Student: The target is an SprT-like domain-containing protein from unclassified Candidatus Melainabacteria.

Target sequence: MIRYYCTLDLAIIMNKPNKKVIQSEEIYEIYDRLNKHYFNGSLPYIRILWTNTFGHGEWFKQFGDFIALPGKKPFIRLSQKLCSDPKEIARVLYHEMVHFWLYVNKKPWGHTKEFKKKLKEFKLEV

Starting nanobody, numbered sequentially along the chain: QVQLQESGGGLVQAGGSLRLSCAASGSSISNLFVGWYRQAPGKQREFVAISYRAETDYAGSVKGRFTISRDNAKNTVYLQMNSLEPEDTAVYYCNVLKNYRHYWGQGTQVTVSA

The two are predicted to dock like this:
């Protein structure tokens, strides 16, 4: 099992110069594996960021999001709370990748019927 | 549904200042990405500024001159525009991203004369 380093530990007190490299490469291994398996390798590169600031309310229910702003490249954010659980990272990342998949195919990319159907293809034991 | 109303546009001389307002209704914007975009005649709509909670970002052409801010109690976002140049002439639009959908206002015209 590949253990992912939490950026919160690395950023708490001092700027840790190697945190970006370690977490970025390990996250993109998961991204590439999911992309190949579930999207036939069709998804292009996307910036994936760790964050400790998801919105108010149901904090435990929001562990990631897909953000597409007009005129800017899209990106995915993942909660730093996922950093020690690669199966949860994969589950959350897959969810956001379904949004991205609809986006790149120029479809409504919210929680549509097509989104929900694609989301159910994910297998927990993968 | 989110509804957005921009105001505060007008005619101003180069070097002058304007403050744009975007009043939102139908949803709180306190935890949403909110931004300002602009479109000059014959050009594509371009990014100006974005706000998310305490974080902000700006287009390079307006950095140091424009400031985005929010008043969550009034459910309103502002764009303070200083040192205006004729190249800033455009229709300015407010945008909110909610539930993977973009909501836009009608726009407010800013005209900067030499």
């Amino acid at each position: 099992m590949i253990r992912y380093y939490c950026t919160l530990d690395l950023a708490i007190i001092m700027n840790k110069p190697n945190k970006k490299v370690i977490q970025s490469e390990e996250i993109y291994e998961i991204y590439d594996r999911l992309n190949k398996h579930y999207f036939n390798g069709s998804l292009p590169y996307i910036r994936i960021l760790w964050t400790n600031t998801f919105g108010h309310g149901e904090w435990f229910k929001q562990f990631g999001d897909f953000i597409a702003l007009p005129g800017k490249k899209p990106f995915i954010r993942l909660s730093q709370k996922l950093c020690s659980d690669p199966k949860e990272i994969a589950r959350v990342l897959y969810h956001e990748m379904v949004h991205f998949w609809l986006y790149v195919n120029k479809k409504p990319w919210g929680h549509t019927k097509e989104f929900k159907k694609k989301l159910k293809e994910f297998k927990l034991e993968v | 549904q989110v509804q957005l109303q921009e105001s505060g546009g007008g005619l101003v001389q180069a070097g002058g200042s304007l403050r744009l307002s975007c009043a939102a209704s139908g949803s709180s914007i306190s935890n949403l990405f909110v931004g300002w975009y602009r479109q000059a005649p014959g050009k594509q709509r371009e990014f100006v500024a974005i706000s998310y909670r305490a974080e902000t970002d700006y287009a390079g052409s307006v950095k140091g001159r424009f400031t985005i801010s929010r008043d969550n109690a009034k459910n309103t976002v502002y764009l303070q525009m200083n040192s205006l140049e004729p190249e800033d002439t455009a229709v300015y639009y407010c945008n909110v991203l909610k539930n993977y959908r973009h909501y836009w206002g009608q726009g407010t015209q800013v005209t900067v004369s030499a």

Tutor: All the structures and binding outcomes here are computed predictions, not measurements.

Student: The first trial is Tyr100Asn, in the nanobody's CDR3. What does the tyrosine touch, and how does the edit fare?

Tutor: Tyr100 lies against the target's Phe66, His99, Trp109, Gly110 and His111, and hydrogen-bonds to His99. With asparagine, predicted binding is much weaker, and no reliable binding arrangement emerges. The small amide probably cannot replace the ring's broad contact, so we keep the starting design.

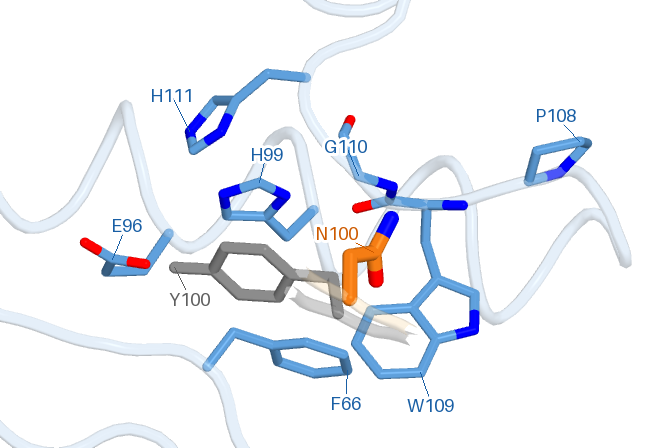
Tyr100Asn overlaid on the earlier pose near target Phe66, His99 and Trp109, with the old side chain gray, the new one orange and target residues blue. Only one of the repeated predictions is pictured each time, with dashes for its possible hydrogen bonds; the text follows the consensus of the predictions, so the two can differ.

Student: What about Tyr52Gln, in CDR2?

Tutor: Tyr52 rests against the target's Arg77. The edit makes predicted binding much stronger, and this becomes the current lead. Gln52 hydrogen-bonds to Arg77, the nanobody shifts, and its Tyr100 loses contact with target Phe66. A flexible amide may suit the arginine better than a bulky ring, though the shift could contribute too.

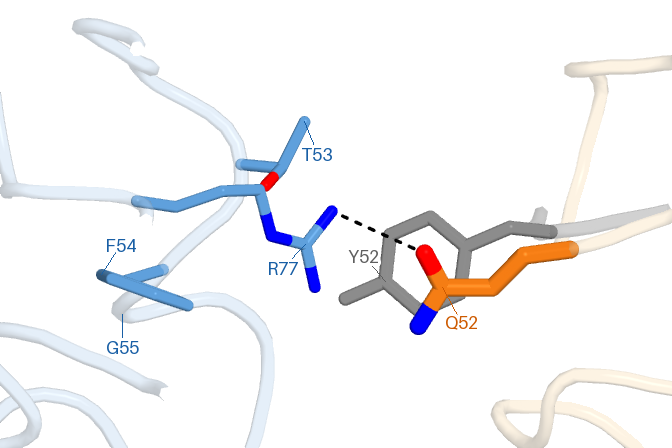
Tyr52Gln beside target Thr53, Phe54, Gly55 and Arg77.

Student: Next come Ile50Lys, Arg53Lys, Leu97Arg and Tyr100Val together. What do they replace?

Tutor: On the target, Ile50 touches Leu69, Arg53 hydrogen-bonds to the Thr53 backbone, Leu97 meets Ile67, and Tyr100 sits by His99 and Trp109. Predicted binding is far weaker, with no dependable pose. Placing positive charges against hydrophobic residues is plausibly costly, as is losing the ring, but no single edit can be blamed.

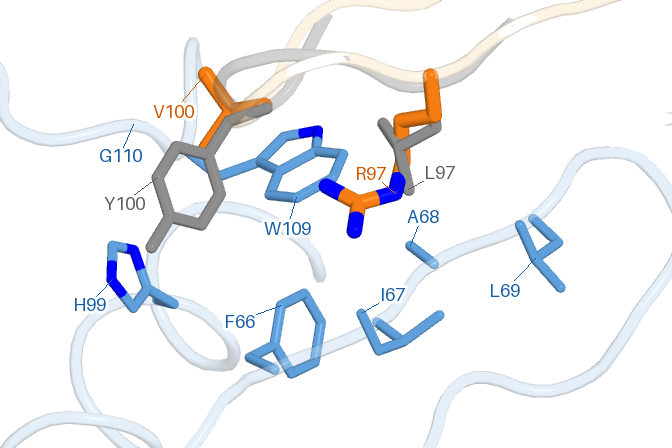
Tyr100Val and Leu97Arg overlaid on the earlier pose near target Ile67, Leu69, His99 and Trp109.

Student: How does Tyr100Asn do now that the current lead has Gln52?

Tutor: Here the tyrosine hydrogen-bonds to target His99 and contacts His99, Trp109, Gly110 and His111. The swap leaves predicted binding much weaker. Asn100 keeps the hydrogen bond and touches His99 and Trp109, while the nanobody's Arg53 settles against target Thr53. Gly110 and His111 drop out, suggesting that the hydrogen bond alone is not enough in this design.

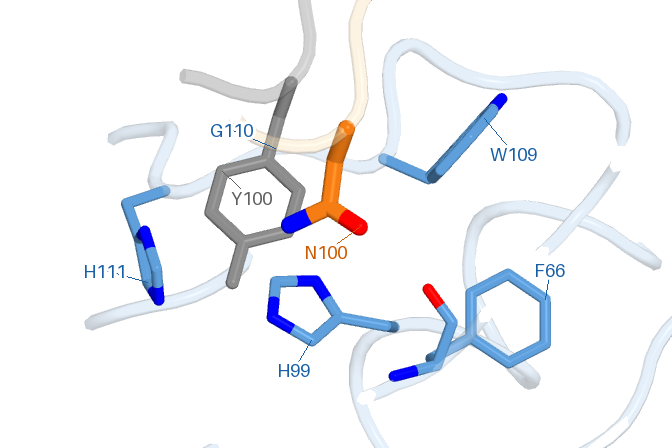
Tyr100Asn among target His99, Trp109, Gly110 and His111.

Student: And Tyr100Leu, putting a hydrophobic side chain in that spot?

Tutor: It replaces the same ring and its bond to target His99. Predicted binding again becomes much weaker, and the model finds no convincing placement. Leucine is neither flat nor able to hydrogen-bond through its side chain, so hydrophobicity alone seems insufficient.

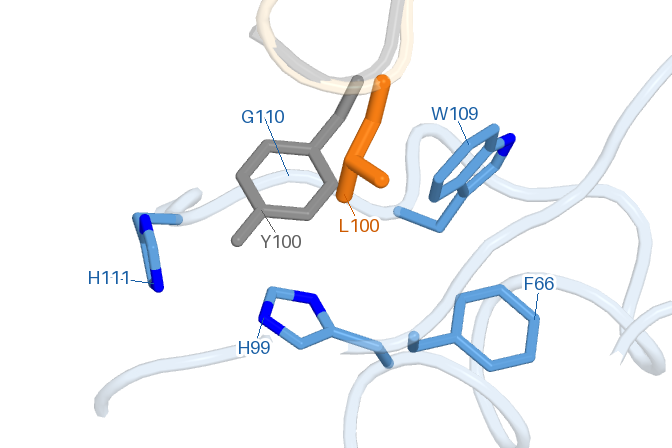
Tyr100Leu overlaid on the earlier pose near target His99, Trp109 and His111.

Student: What happens with His102Trp, further along CDR3?

Tutor: His102 hydrogen-bonds to the backbone of target Ala68 and leans on Leu69 and Pro70. Predicted binding is about the same, so the current lead stands. Tryptophan preserves those interactions and adds packing against Ala68 and Trp109. There is evidently room for the larger ring, but the extra contact brings no clear gain here.

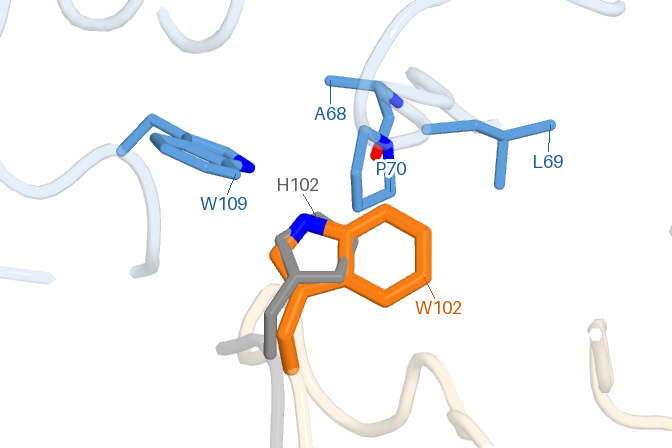
His102Trp with target Ala68, Leu69, Pro70 and Trp109.

Student: And going smaller, with His102Asn?

Tutor: Starting from the same histidine contacts, predicted binding hardly changes, and we keep His102. Asparagine holds the bond to target Ala68 and touches Pro70, but loses Leu69. Elsewhere, the nanobody's Asn95 meets Pro70, and its Tyr100 backbone hydrogen-bonds to Trp109. All three residues tried at 102 bond to Ala68, which may be what counts in this design.

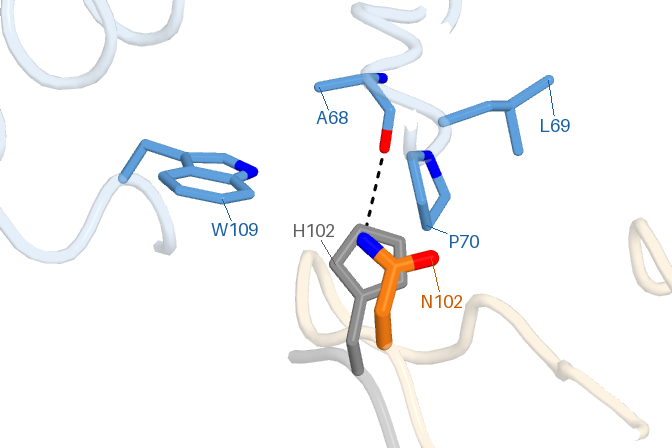
His102Asn with target Ala68, Leu69 and Pro70.

Student: What does Phe33Ala do in CDR1?

Tutor: Phe33 sits against the target's Ile67, Leu69 and Arg77. Cutting it back to alanine gives much weaker predicted binding and no trustworthy pose. A lone methyl group would probably leave a gap over that largely hydrophobic patch.

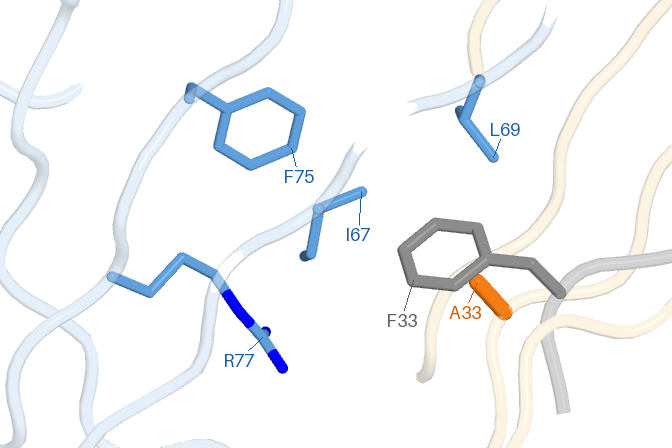
Phe33Ala facing target Ile67, Leu69, Phe75 and Arg77.

Student: Back in CDR3, how about Tyr100Thr?

Tutor: The tyrosine spans target His99, Trp109, Gly110 and His111. With threonine, predicted binding is far weaker, and the complex has no well-defined arrangement. Threonine does have a hydroxyl, but on a side chain probably too short to cover the same surface.

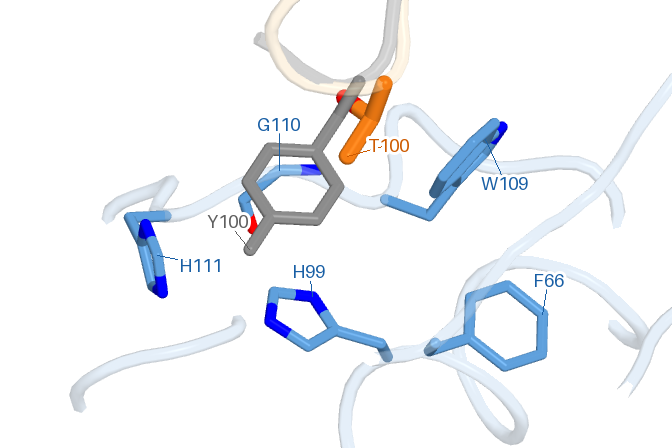
Tyr100Thr overlaid on the earlier pose near target His99, Trp109 and Gly110.

Student: What comes of Leu97Met?

Tutor: Leu97, also in CDR3, contacts the target's Ile67. Methionine makes predicted binding weaker, so leucine stays. Met97 still touches Ile67 and also reaches Trp109, so the contacts don't explain the loss. Perhaps the branched leucine fits more snugly, or the flexible methionine costs more to hold still.

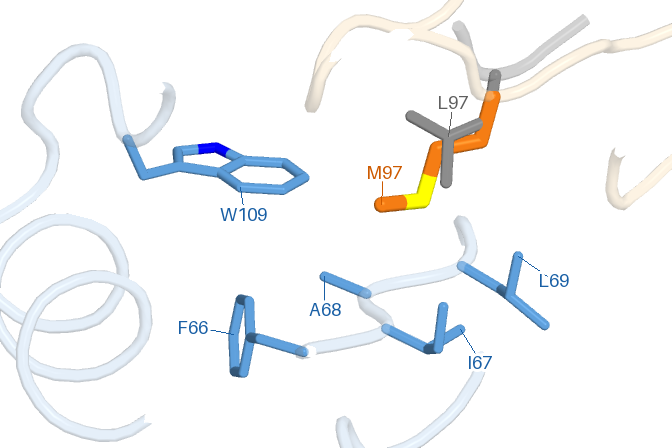
Leu97Met near target Ile67, Leu69 and Trp109.

Student: Then Phe33Asp, which puts a negative charge near the target's Arg77?

Tutor: The phenylalanine touches that arginine along with Ile67 and Leu69. Predicted binding turns out much weaker, without a credible pose. Any attraction to Arg77 is probably outweighed by losing the ring and setting a charge beside two hydrophobic residues.

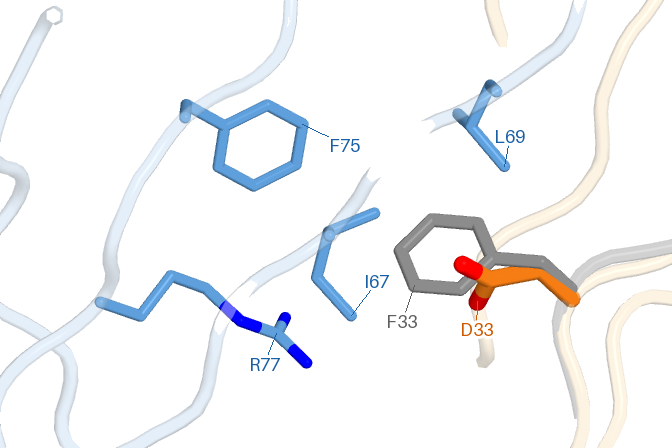
Phe33Asp overlaid on the earlier pose near target Ile67, Leu69 and Arg77.

Student: And Phe33Met, which stays hydrophobic?

Tutor: It takes the ring's place over the same three target residues. The result is much weaker predicted binding, and again no placement is reliable. With alanine, aspartate and methionine all falling short, this patch seems to need phenylalanine's size and flat shape.

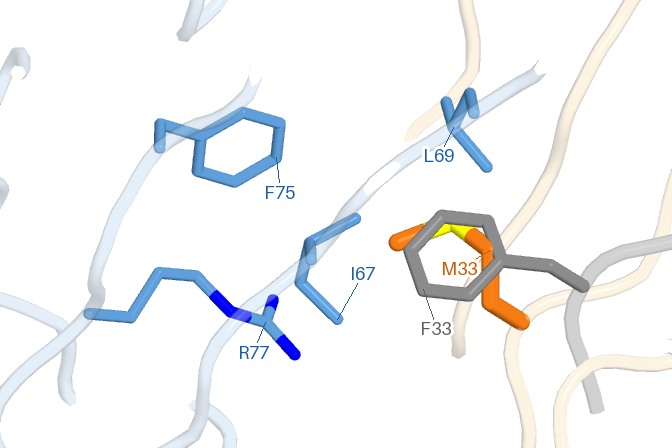
Phe33Met facing target Ile67, Leu69, Phe75 and Arg77.

Student: What about Asn95Met, at the base of CDR3?

Tutor: Asn95 only grazes the target's Pro70. Predicted binding is stronger with methionine, making this the current lead. Met95 brushes both Leu69 and Pro70. A nonpolar side chain may suit those neighbours better than an amide, although such light contacts are only a partial explanation.

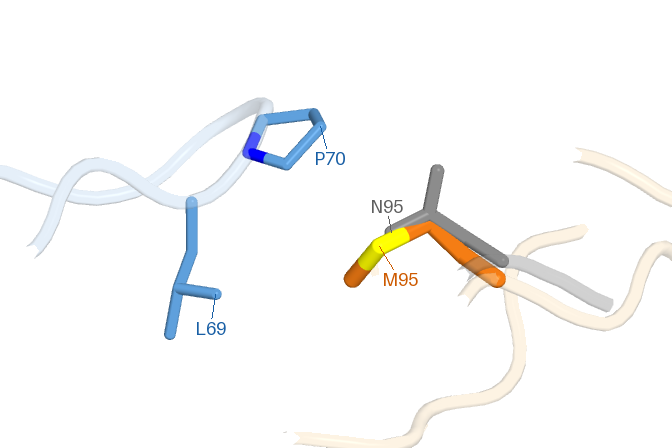
Asn95Met beside target Leu69 and Pro70.

Student: With Met95 in place, what does Tyr100Asn do?

Tutor: Tyr100 still bonds to target His99 and lies against His99, Trp109, Gly110 and His111. This time predicted binding is essentially unchanged, and the current lead keeps its tyrosine. Asn100 hydrogen-bonds to the Phe66 backbone, touches His99, Trp109 and Gly110, and uses its own backbone to bond to Trp109. Met95 may help the loop sit where these bonds make up for the ring. The same edit can cost a lot in one design and nothing evident in another.

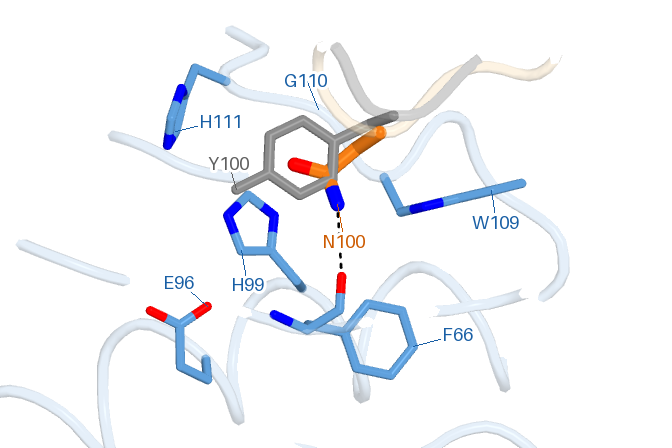
Tyr100Asn among target Phe66, His99, Trp109 and Gly110.

Student: Now Val34Ala, Asn99Asp, Tyr100Asn and His102Trp arrive together. What are the old residues doing?

Tutor: The nanobody's Val34 and Asn99 have no consistent contact with the target. Tyr100 is as before, and His102 bonds to the target's Ala68 backbone and touches Pro70 and Trp109. The combination gives stronger predicted binding, and all four edits enter the current lead.

Ala34 remains out of contact, and Asp99 skims target Gly110. Asn100 touches His99 and Trp109, with a backbone hydrogen bond to the latter. Trp102 keeps the Ala68 bond and spreads over Ala68, Leu69, Pro70, Tyr103 and Trp109. A small residue at 100 may complement a large one at 102, but the gain belongs to the set.

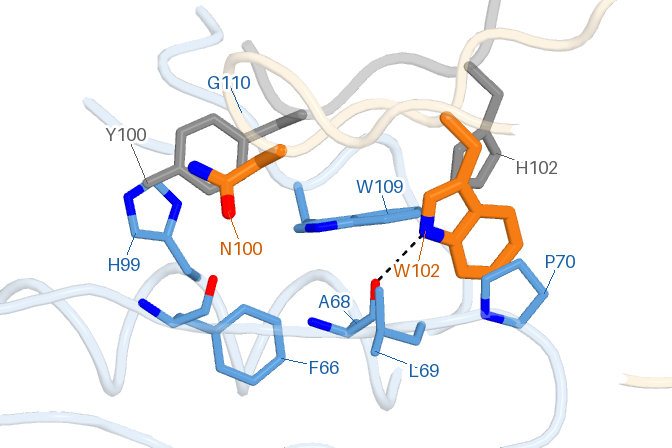
Tyr100Asn and His102Trp with target Ala68, Leu69, Pro70, His99 and Trp109.

Student: How does Arg53Leu fare, in CDR2?

Tutor: The nanobody's Arg53 makes only glancing contact with target Thr53. Predicted binding stays about level, and the edit is not kept. Leu53 rests on target Trp59 instead, while the nanobody's Asn100 gains a bond to the Phe66 backbone. Position 53 appears to be peripheral, where a new contact adds little.

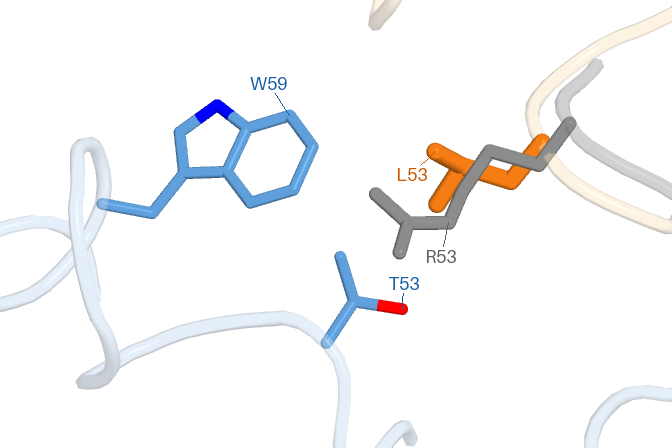
Arg53Leu near target Thr53 and Trp59.

Student: What about Ser30Ile, Gln52Tyr, Asn100Tyr and Trp102Asn as a group?

Tutor: Ser30 has no lasting target contact, Gln52 bonds to Arg77, Asn100 meets His99 and Trp109, and Trp102 covers Ala68 through Pro70, plus Tyr103 and Trp109. Predicted binding is much weaker, so the current lead holds.

The pose moves, bringing the nanobody's Phe33 onto target Phe75 and its Arg53 onto Thr53. Ile30 stays clear, Tyr52 bonds to target Thr53 and Arg77, and Tyr100 regains its broad contacts. Asn102, however, touches only Pro70 and lacks the Ala68 bond. That loss and the reversal of the earlier gain at 52 are plausible causes, but this trial cannot separate them.

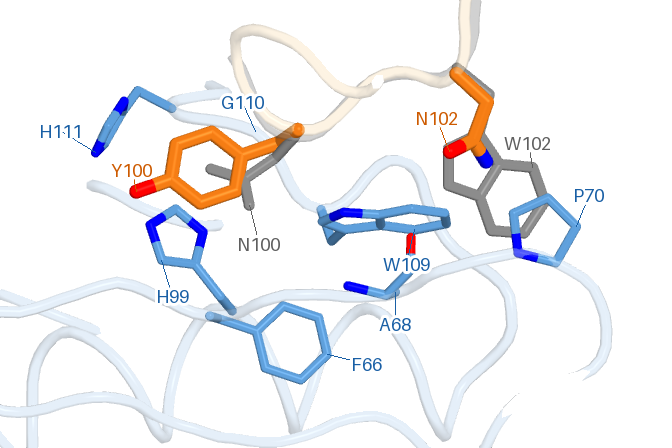
Asn100Tyr and Trp102Asn with target Ala68, Pro70, His99 and Trp109.

Student: And Arg53Ser?

Tutor: It removes the arginine that brushes target Thr53. There is no appreciable change in predicted binding, so Arg53 stays. Serine makes no regular contact at all, supporting the idea that this position contributes little.

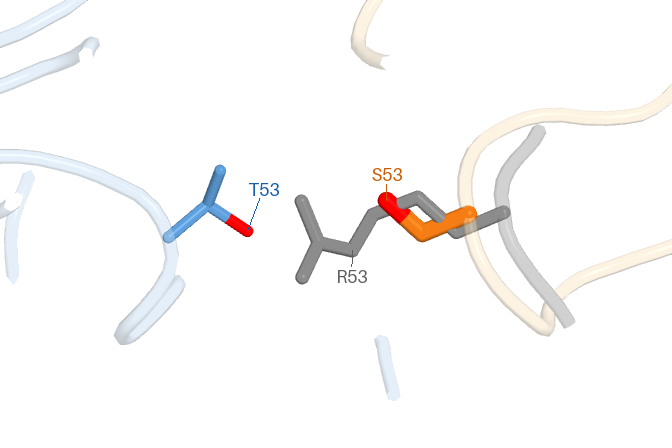
Arg53Ser near target Thr53.

Student: What does Trp102Gln do?

Tutor: Trp102 bonds to the target's Ala68 backbone and lies across Ala68, Leu69, Pro70, Tyr103 and Trp109. With glutamine, predicted binding is far weaker. The Ala68 bond survives, and the nanobody's Asn100 gains one to the Phe66 backbone, but Gln102 packs only against Pro70. The ring's coverage seems to matter in this design. Asparagine was tolerated here earlier, perhaps because Tyr100 then supplied a ring nearby.

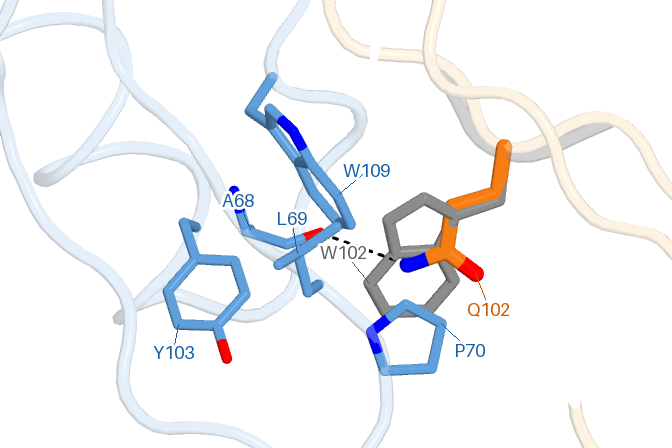
Trp102Gln with target Ala68, Leu69, Pro70, Tyr103 and Trp109.

Student: Which design is best overall?

Tutor: The current lead, carrying Val34Ala, Tyr52Gln, Asn95Met, Asn99Asp, Tyr100Asn and His102Trp. Its predicted binding is much stronger than the starting design's, and its interface is modelled with confidence.

Final sequence: QVQLQESGGGLVQAGGSLRLSCAASGSSISNLFAGWYRQAPGKQREFVAISQRAETDYAGSVKGRFTISRDNAKNTVYLQMNSLEPEDTAVYYCMVLKDNRWYWGQGTQVTVSA

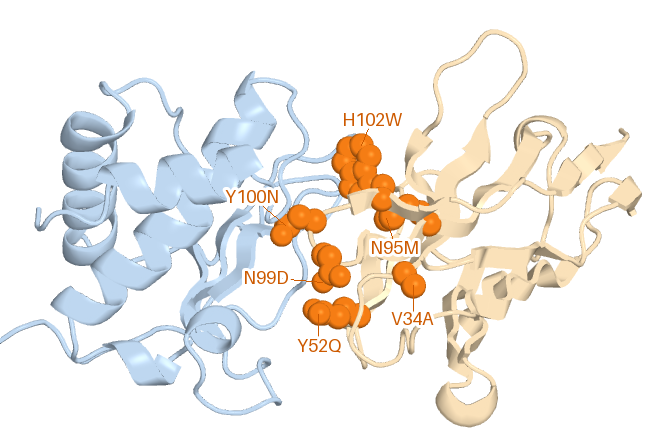
The whole final complex, with the target pale blue, the nanobody pale orange and the side chains that differ from the start as orange spheres.

Student: So what does this target want from a binder?

Tutor: The predictions favor hydrophobic cover for the target's Ile67, Leu69 and Pro70. That means an aromatic ring at nanobody position 33, leucine over methionine at 97, and methionine over asparagine at 95. The nanobody's Ile50, Tyr37 and Trp104 add to this cover, though none was tested alone.

Around it, they favor well-placed polar groups: Gln52 for target Arg77, and a hydrogen-bond donor at 102 for the Ala68 backbone. The nanobody's Asp57 also forms a salt bridge with target Lys72, whose value is untested.

Near the target's His99 and Trp109, positions 100 and 102 are best considered together. Tyrosine at 100 is favored until Met95 is present, after which asparagine is tolerated, and the best design pairs it with Trp102. Position 53 accepts quite different side chains.

The predictions argue against giving up Phe33, putting leucine or threonine at 100, and having small amides at both 100 and 102. Positive charges against the hydrophobic patch also look risky, although that evidence comes only from combined edits.